# Shaping a minibinder for a Xanthomonas YcxB-like protein

A tryptophan on a loop, just ahead of a largely aromatic strand, is the landmark of this site. The target is a YcxB-like protein domain-containing protein from Xanthomonas, possibly shown here as a single domain, and its partner is an 87-residue minibinder.

Target: MAAPGYAAPPFLEIALEKPLTVTLEAAFAGLTFLPWFAWAHNSLNPMLILHADHVEYRVLRTRTRPYREIASVDYRKAWGTENVVLAFQGAKTTFIANTGLRRRTREAIAFLQQQGCPLSARAQALMLPRSP

Starting binder: EEEDAPIFVSGGGILIVFGPPPDNAEEARSDFNKLARFLYERYAGNRAKRRRVKRLVKQFRREFRRNPENRFFYFFYMAELLKALSQ

Co-folded model of the target and the binder:
């Protein structure tokens, strides 16, 4: 259970699932009512960390949301970008994470799916196996 | 697998276009107005920024009147609105 001579508290055993830190090239803010339109400041510190029970993310300021507040996980591709798009219950602003690599995007979406987040049709299609 | 519209870049920020933007001026104008309304509501409790949103929209509408059927004016001024208010 714990290291020799040390008994770990029970909450540490529950949180043994390691967070997934998603490598990002950029992060953007989108708007649910303008799905074609997204804007970013030239941010120096984009971040997306998937914890056991919540997402932690940043375009300008660090924000957290429990997974149940994620209304949709979407996948969007544009010239030179591979994006995870998070829409939140009752919010008009979306979080858009350019991972730069399909592999990184698939890994992030798989983690979110495992946590029960709803996937869009595009995200579902991305999770399908490519030919054997 | 190339899908959506090209990426636009404006000074001080990066505009990314996902999917087709409006293909006519009426829809482009509607989208501009949606953004302006959202920003106005976002600045509830900030009288100065609300006034700035109103002034910028009024200024940009004068430009729209000169070329009301040019959908790209609305896209350009959507980016300019965000840039001007990101201070």
């Amino acid at each position: 259970m714990a290291a020799p001579g040390y008994a770990a508290p029970p909450f540490l055993e529950i949180a043994l699932e390691k967070p997934l830190t998603v490598t990002l090239e950029a992060a953007f803010a989108g708007l649910t009512f303008l799905p074609w339109f997204a804007w970013a400041h030239n941010s120096l510190n984009p971040m997306l960390i998937l914890h056991a029970d919540h997402v932690e993310y940043r375009v300008l300021r660090t924000r957290t949301r429990p997974y149940r507040e994620i209304a949709s996980v979407d996948y969007r591709k544009a010239w030179g970008t591979e994006n995870v798009v998070l829409a939140f219950q009752g919010a008009k602003t979306t979080f858009i994470a350019n991972t730069g690599l399909r592999r990184r995007t698939r890994e992030a979406i798989a983690f979110l799916q495992q946590q029960g987040c709803p996937l869009s049709a595009r995200a579902q299609a991305l999770m399908l196996p490519r030919s054997p | 697998e190339e899908e959506d519209a090209p990426i636009f870049v404006s000074g001080g920020g990066i505009l990314i276009v996902f999917g087709p933007p409006p293909d006519n001026a009426e829809e482009a104008r509607s989208d501009f107005n949606k953004l302006a309304r959202f920003l106005y509501e976002r600045y509830a409790g900030n009288r100065a920024k609300r006034r700035r949103v109103k002034r910028l929209v009024k200024q940009f509408r004068r430009e729209f009147r000169r070329n009301p059927e040019n959908r790209f004016f609305y896209f350009f001024y959507m980016a300019e609105l965000l840039k001007a208010l990101s201070q």

All structures here are predictions, and every outcome comes from scoring them, with nothing measured.

The tryptophan is target W36. At the start, the binder's second strand pairs with the target backbone: binder I14, I16 and F18 hydrogen-bond to target A40, A38 and W36, respectively. The binder's first and third helices cover neighbouring hydrophobic residues, including target F33, F37 and W39. Each variant carries one mutation and is compared with the template, the best design up to that point.

## 1. G12D

Binder G12, in the loop before the second strand, only brushes target W39, H41 and N42. The aspartate variant is far inferior by the score. D12 makes a backbone hydrogen bond with target N42, but the salt bridge between binder E41 and target K92 disappears. The loop may need glycine's flexibility, and the template keeps it.

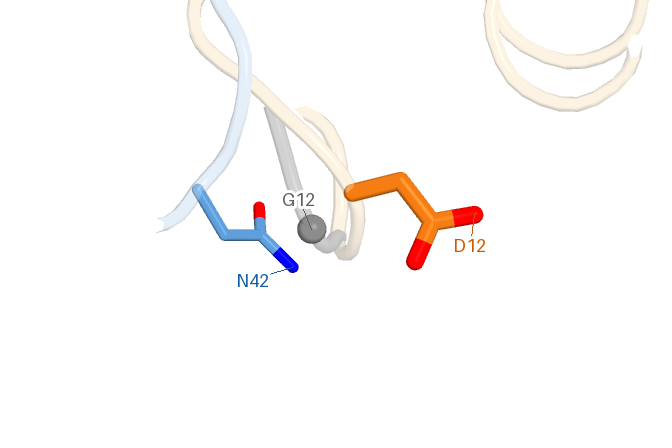
G12D near target N42, with the old side chain in gray, the new one in orange and target residues in blue. Here and below, any dashes link polar atoms that lie close in one sampled model; the description keeps to bonds found in a majority of the models.

## 2. D31M

Binder D31, on the first helix, rests against target L34 and hydrogen-bonds to target W36. Methionine here is expected to hurt greatly, and the binder can no longer be placed reliably. A carboxylate can accept a hydrogen bond from the tryptophan's ring NH, a job that methionine probably cannot take over. D31 stays.

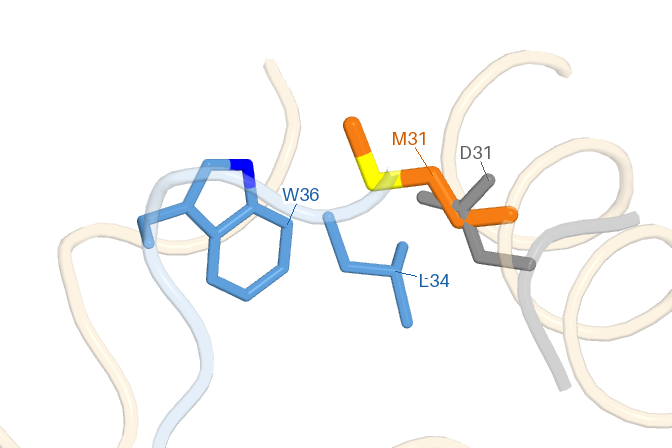
D31M beside target L34 and W36.

## 3. P22K

Binder P22 lies against target W36 from the loop after the second strand. With lysine in its place, the design is inferior by the score. K22 finds no lasting partner and the binder shifts: binder L15 replaces I14 in backbone pairing with target A40, and binder I16 leaves target F28. Proline's rigid ring probably helps hold the strand in register, and it is retained.

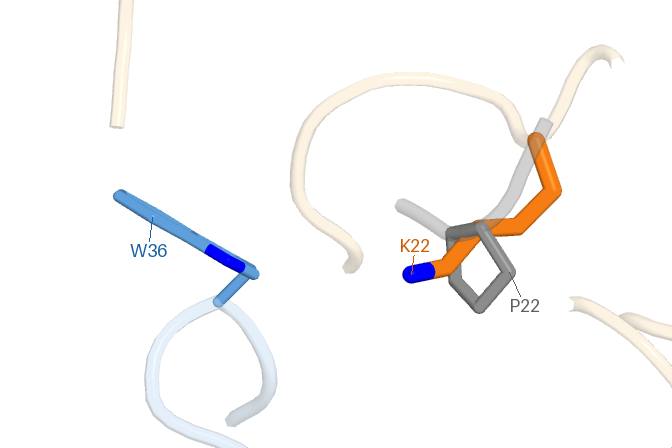
P22K and target W36.

## 4. G13N

Binder G13 sits on the second strand, making only glancing contact with target W39, A40, H41 and N42. The asparagine variant is superior by the score and becomes the template.

N13 hydrogen-bonds to target W39. Nearby, the backbone of binder G11 bonds to target H41, and binder I14 settles against target A40 and N42. The amide plausibly secures this end of the strand, outweighing the loss of two contacts, binder L35 with target F37 and binder E41 with target K92.

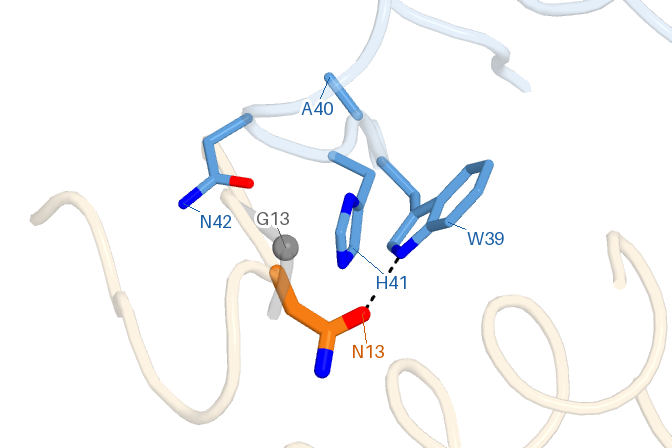
G13N alongside target W39, A40, H41 and N42.

## 5. I16V

In the middle of the paired strand, binder I16 touches target F28 and shares a backbone hydrogen bond with target A38. Trimming it to valine is expected to hurt substantially, so isoleucine remains. V16 preserves both contacts, yet binder G11 and K83 lose target H41, and binder S86 loses target L60. One missing carbon may loosen the fit, although the local contacts do not explain so large an effect.

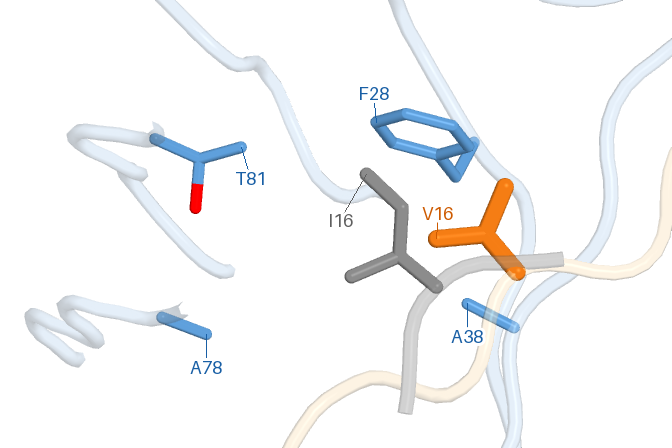
I16V with target F28, A38, A78 and T81.

## 6. E3D

Binder E3, in the N-terminal tail, has no consistent partner on the target. Shortening it to aspartate gives a variant that is far inferior by the score and is set aside. The prediction yields no dependable arrangement of the complex. The charge is unchanged, and the contacts offer no explanation.

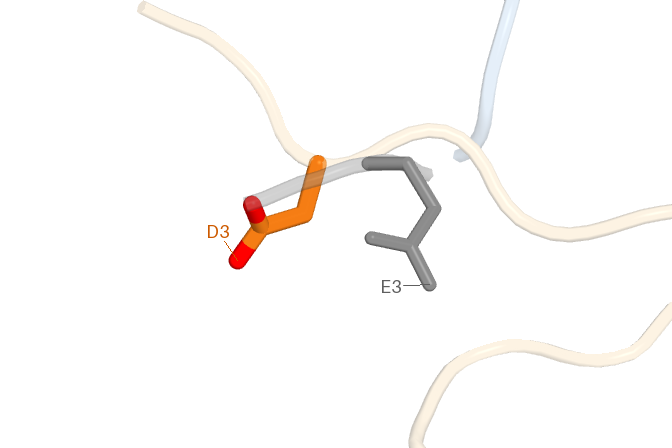
E3D, with the variant laid onto the earlier design's pose and no target residue close enough to draw.

## 7. A79R

Binder A79, on the third helix, grazes target F37 and W39. Arginine is expected to hurt severely, and the binder's position becomes uncertain. A long, charged side chain probably fits poorly where the helix approaches these aromatic rings. The template keeps its alanine.

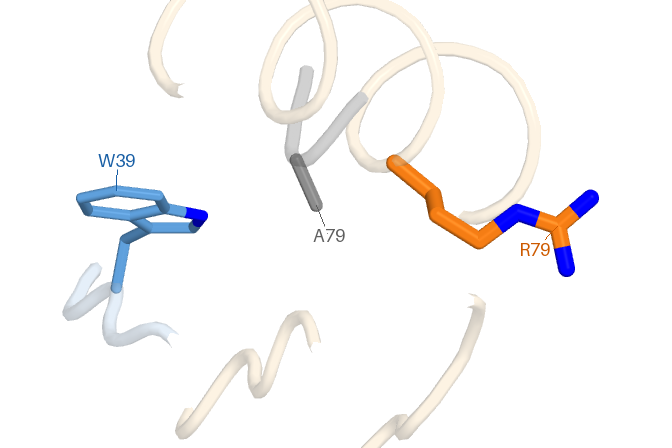
A79R next to target W39.

## 8. L35M

In the current template, binder L35 on the first helix lightly touches target L31, F33 and L34. By the score, methionine is markedly inferior, and no trustworthy complex emerges. Both residues are hydrophobic, so leucine's branched shape may be what matters, perhaps in supporting the binder's own fold. Leucine is kept.

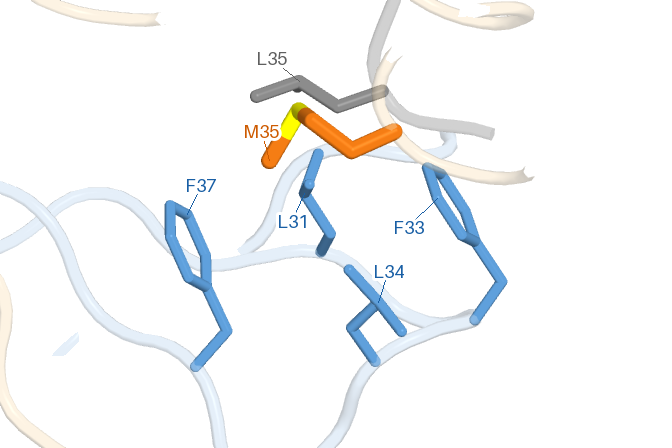
L35M among target L31, F33, L34 and F37.

## 9. P21V

Binder P21, like its neighbour P22, rests on target W36. The change to valine is expected to hurt considerably and is not adopted. V21 hardly reaches the tryptophan, and binder I14 loses its side-chain contacts with target F28 and A40. New contacts, from binder Y74 to target W36 and from the backbone of binder F18 to target R76, do not compensate. Proline likely provides both a stiff loop and a good surface for an aromatic ring.

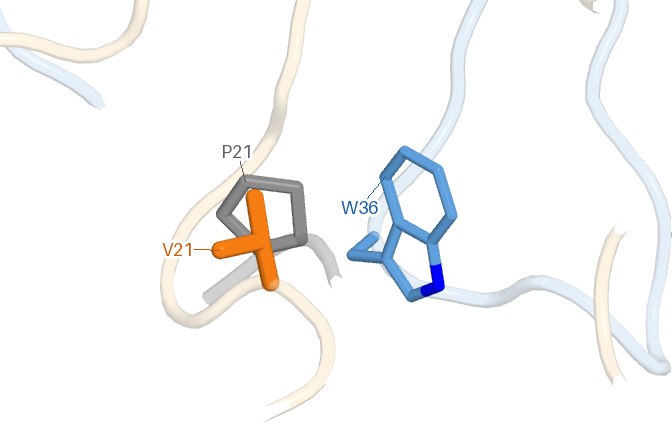
P21V beside target W36.

## 10. L35H

Binder L35, at the fringe of target L31, F33 and L34, now becomes histidine. This variant is far inferior by the score, with no reliable placement on the target. A flat, polar ring differs from leucine even more than methionine does, which fits a need for leucine's particular shape. The template is unchanged.

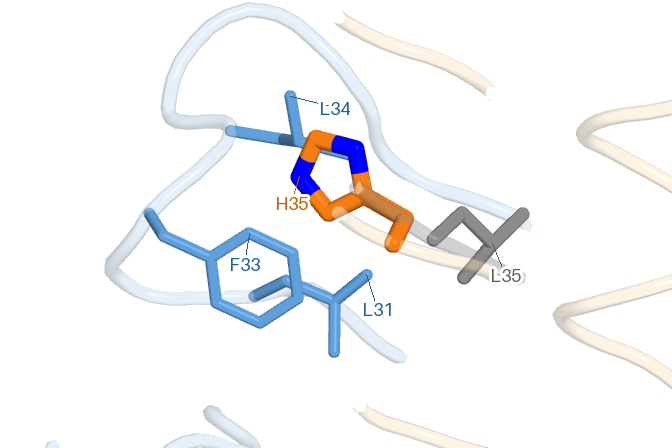
L35H near target L31, F33 and L34, with the variant laid onto the earlier design's pose.

## 11. I14L

Binder I14 contacts target F28, A40 and N42 and pairs with A40 through the backbone. Its isomer leucine is expected to hurt greatly, so I14 stays. L14 retains the backbone bond but none of the three side-chain contacts, and binder G11 and K83 lose target H41. Isoleucine branches at the beta carbon, which suits strands and probably presents its bulk at a better angle.

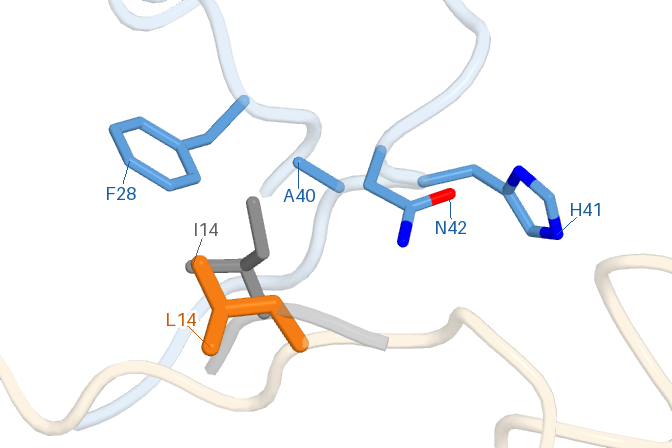
I14L with target F28, A40, H41 and N42.

## 12. V17F

Binder V17, on the second strand, leans against target W36. Phenylalanine makes the design much inferior by the score, and the prediction cannot settle on a binding mode. Several binder residues already surround the tryptophan, so there may be no room for another ring. Valine is retained.

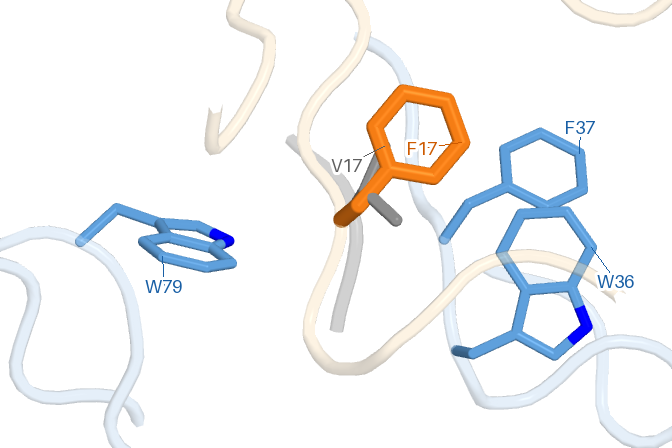
V17F near target W36, F37 and W79.

## 13. P20N

Binder P20, just before P21 and P22 in the loop, has only marginal contact with target W36. Asparagine is expected to help, and the new template carries both G13N and P20N.

N20 itself still scarcely meets the tryptophan. The gains arise in the binder's N-terminal tail, where D4 forms a salt bridge with target K77 and A5 makes backbone hydrogen bonds with target K77 and W79. Meanwhile binder F18 loses target A78 and N83, and binder G11 loses its bond to target H41. The benefit appears indirect: a more flexible loop may let the tail dock.

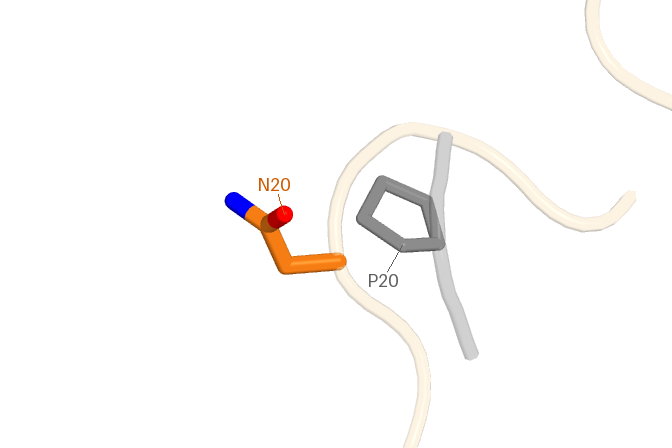
P20N, with no target residue close enough to draw.

## 14. L82F

Binder L82 reaches from the third helix to target F37 and W39. Enlarging it to phenylalanine gives a design far inferior by the score, and leucine stays. F82 keeps both partners and adds target A29 and L31. However, binder D4 and A5 lose their bonds to target K77, and binder I7 leaves target A78. The larger ring may nudge the binder enough to weaken the tail's hold.

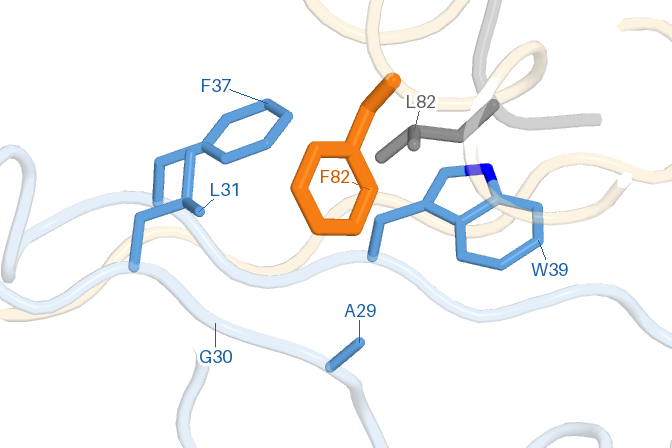
L82F among target A29, G30, L31, F37 and W39.

## 15. M78Y

One helical turn away, binder M78 touches target W36 and F37. Tyrosine is expected to hurt badly and is not carried forward. Y78 contacts the same two residues, and binder F18 gains target A78 and I96, but the tail's bonds to target K77 and W79 vanish. Flexible methionine probably adapts to the two aromatic side chains better than a rigid ring can.

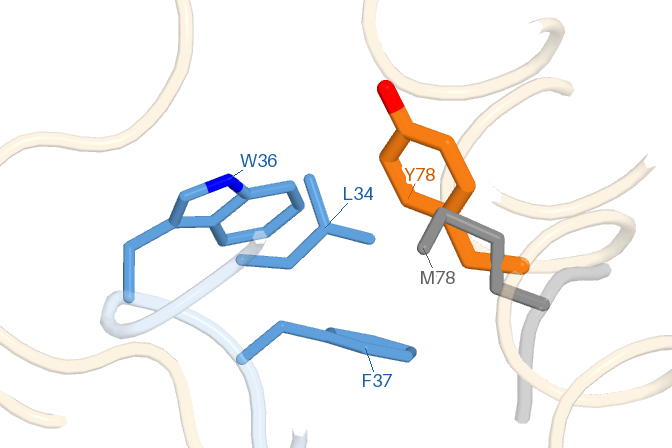
M78Y beside target L34, W36 and F37.

## 16. I14Y

In this template, binder I14 lies against target F28 and A40 and keeps its backbone bond to A40. The tyrosine variant is far inferior by the score, leaving the template as it is. Y14 preserves those contacts and extends to target H41 and N42, while binder D4 and A5 let go of target K77. Like leucine, tyrosine lacks beta branching, and its wider reach does not seem to make up for the altered shape.

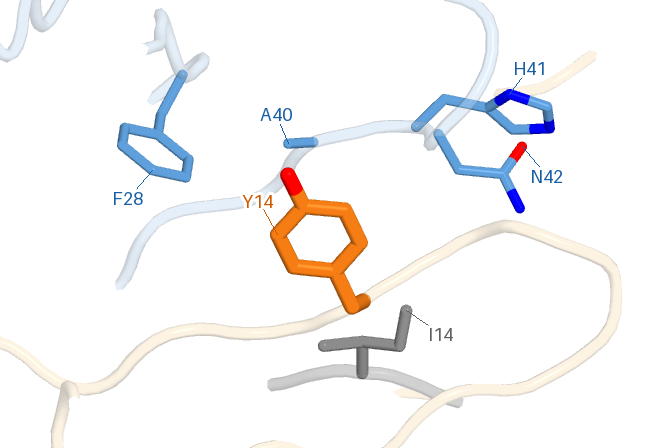
I14Y near target F28, A40, H41 and N42, with the old binder laid onto the new pose.

## 17. L35K

Binder L35, still in light contact with target L31, F33 and L34, is changed to lysine. The mutation is expected to hurt greatly, and the complex again has no dependable geometry. Charge near a hydrophobic patch may add to the cost, but uncharged methionine also fares poorly, so the loss of leucine's shape is the likelier common cause. L35 remains.

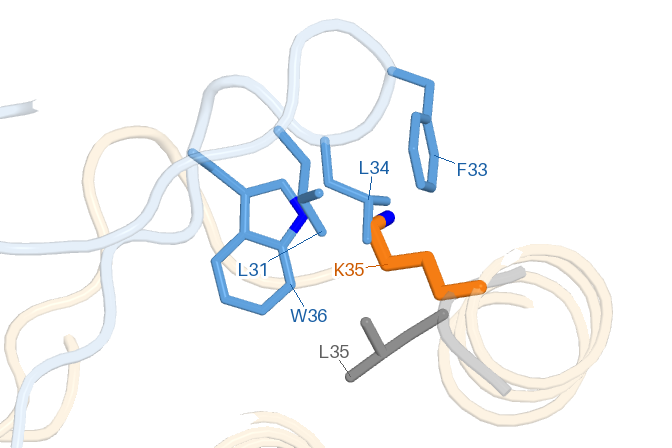
L35K near target L31, F33, L34 and W36, with the variant laid onto the earlier design's pose.

## 18. I14L

Leucine again replaces binder I14, which touches target F28 and A40, this time in the template containing N20. By the score the variant is far inferior, and isoleucine is kept. L14 holds on to F28 and the backbone bond but loses side-chain contact with A40. Binder F18 gains target A78, N83 and I96, while the tail loses target K77. Similar outcomes in two backgrounds support a preference for isoleucine's shape.

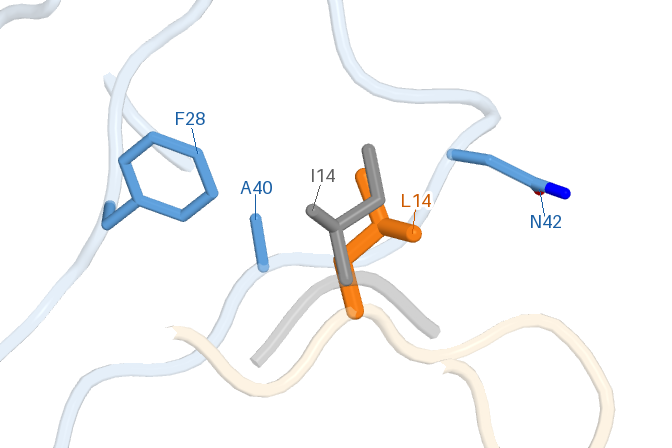
I14L beside target F28, A40 and N42.

## The resulting design

The best design combines G13N and P20N. It is far superior to the starting binder by the score, and its interface is predicted with confidence.

Final binder: EEEDAPIFVSGGNILIVFGNPPDNAEEARSDFNKLARFLYERYAGNRAKRRRVKRLVKQFRREFRRNPENRFFYFFYMAELLKALSQ

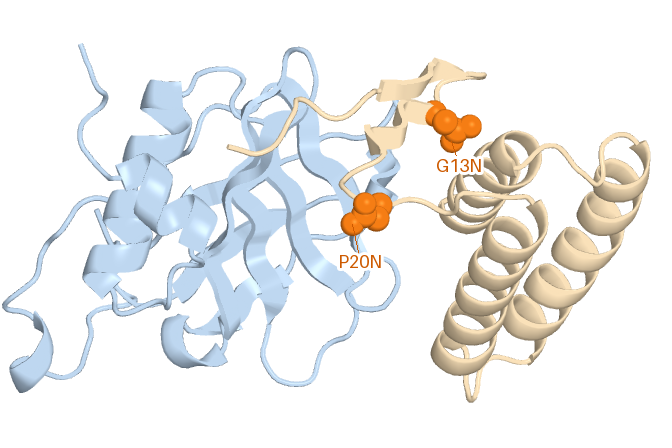
The whole final complex, with the target in pale blue, the binder in pale orange and side chains that differ from the start as orange spheres.

## What this target wants

The predictions favor a binder strand paired with target W36, A38 and A40. Isoleucine suits binder positions 14 and 16, both facing target F28, and compact valine suits position 17. At the strand's start, glycine is preferred at binder position 12, and asparagine at 13 supplies a hydrogen bond to target W39.

Target W36 is modelled in a nest of binder residues: V17, F18, P21, P22, F75 and M78, with D31 as a hydrogen-bond partner. Along the helices, binder F38 covers target L31 and F33, while the area around target F37 and W39 favors flexible M78, small A79 and aliphatic L82. Asparagine at binder position 20 is favored, apparently because it lets the tail engage target K77, A78 and W79.

The predictions argue against larger aromatic side chains at binder positions 14, 17, 78 and 82, added charge at 12, 22, 35 and 79, and removal of P21, P22 or D31. Even conservative changes to binder E3, I14, I16 and L35 are expected to hurt. Extra contacts at one position are a poor guide unless the rest of the interface stays in place.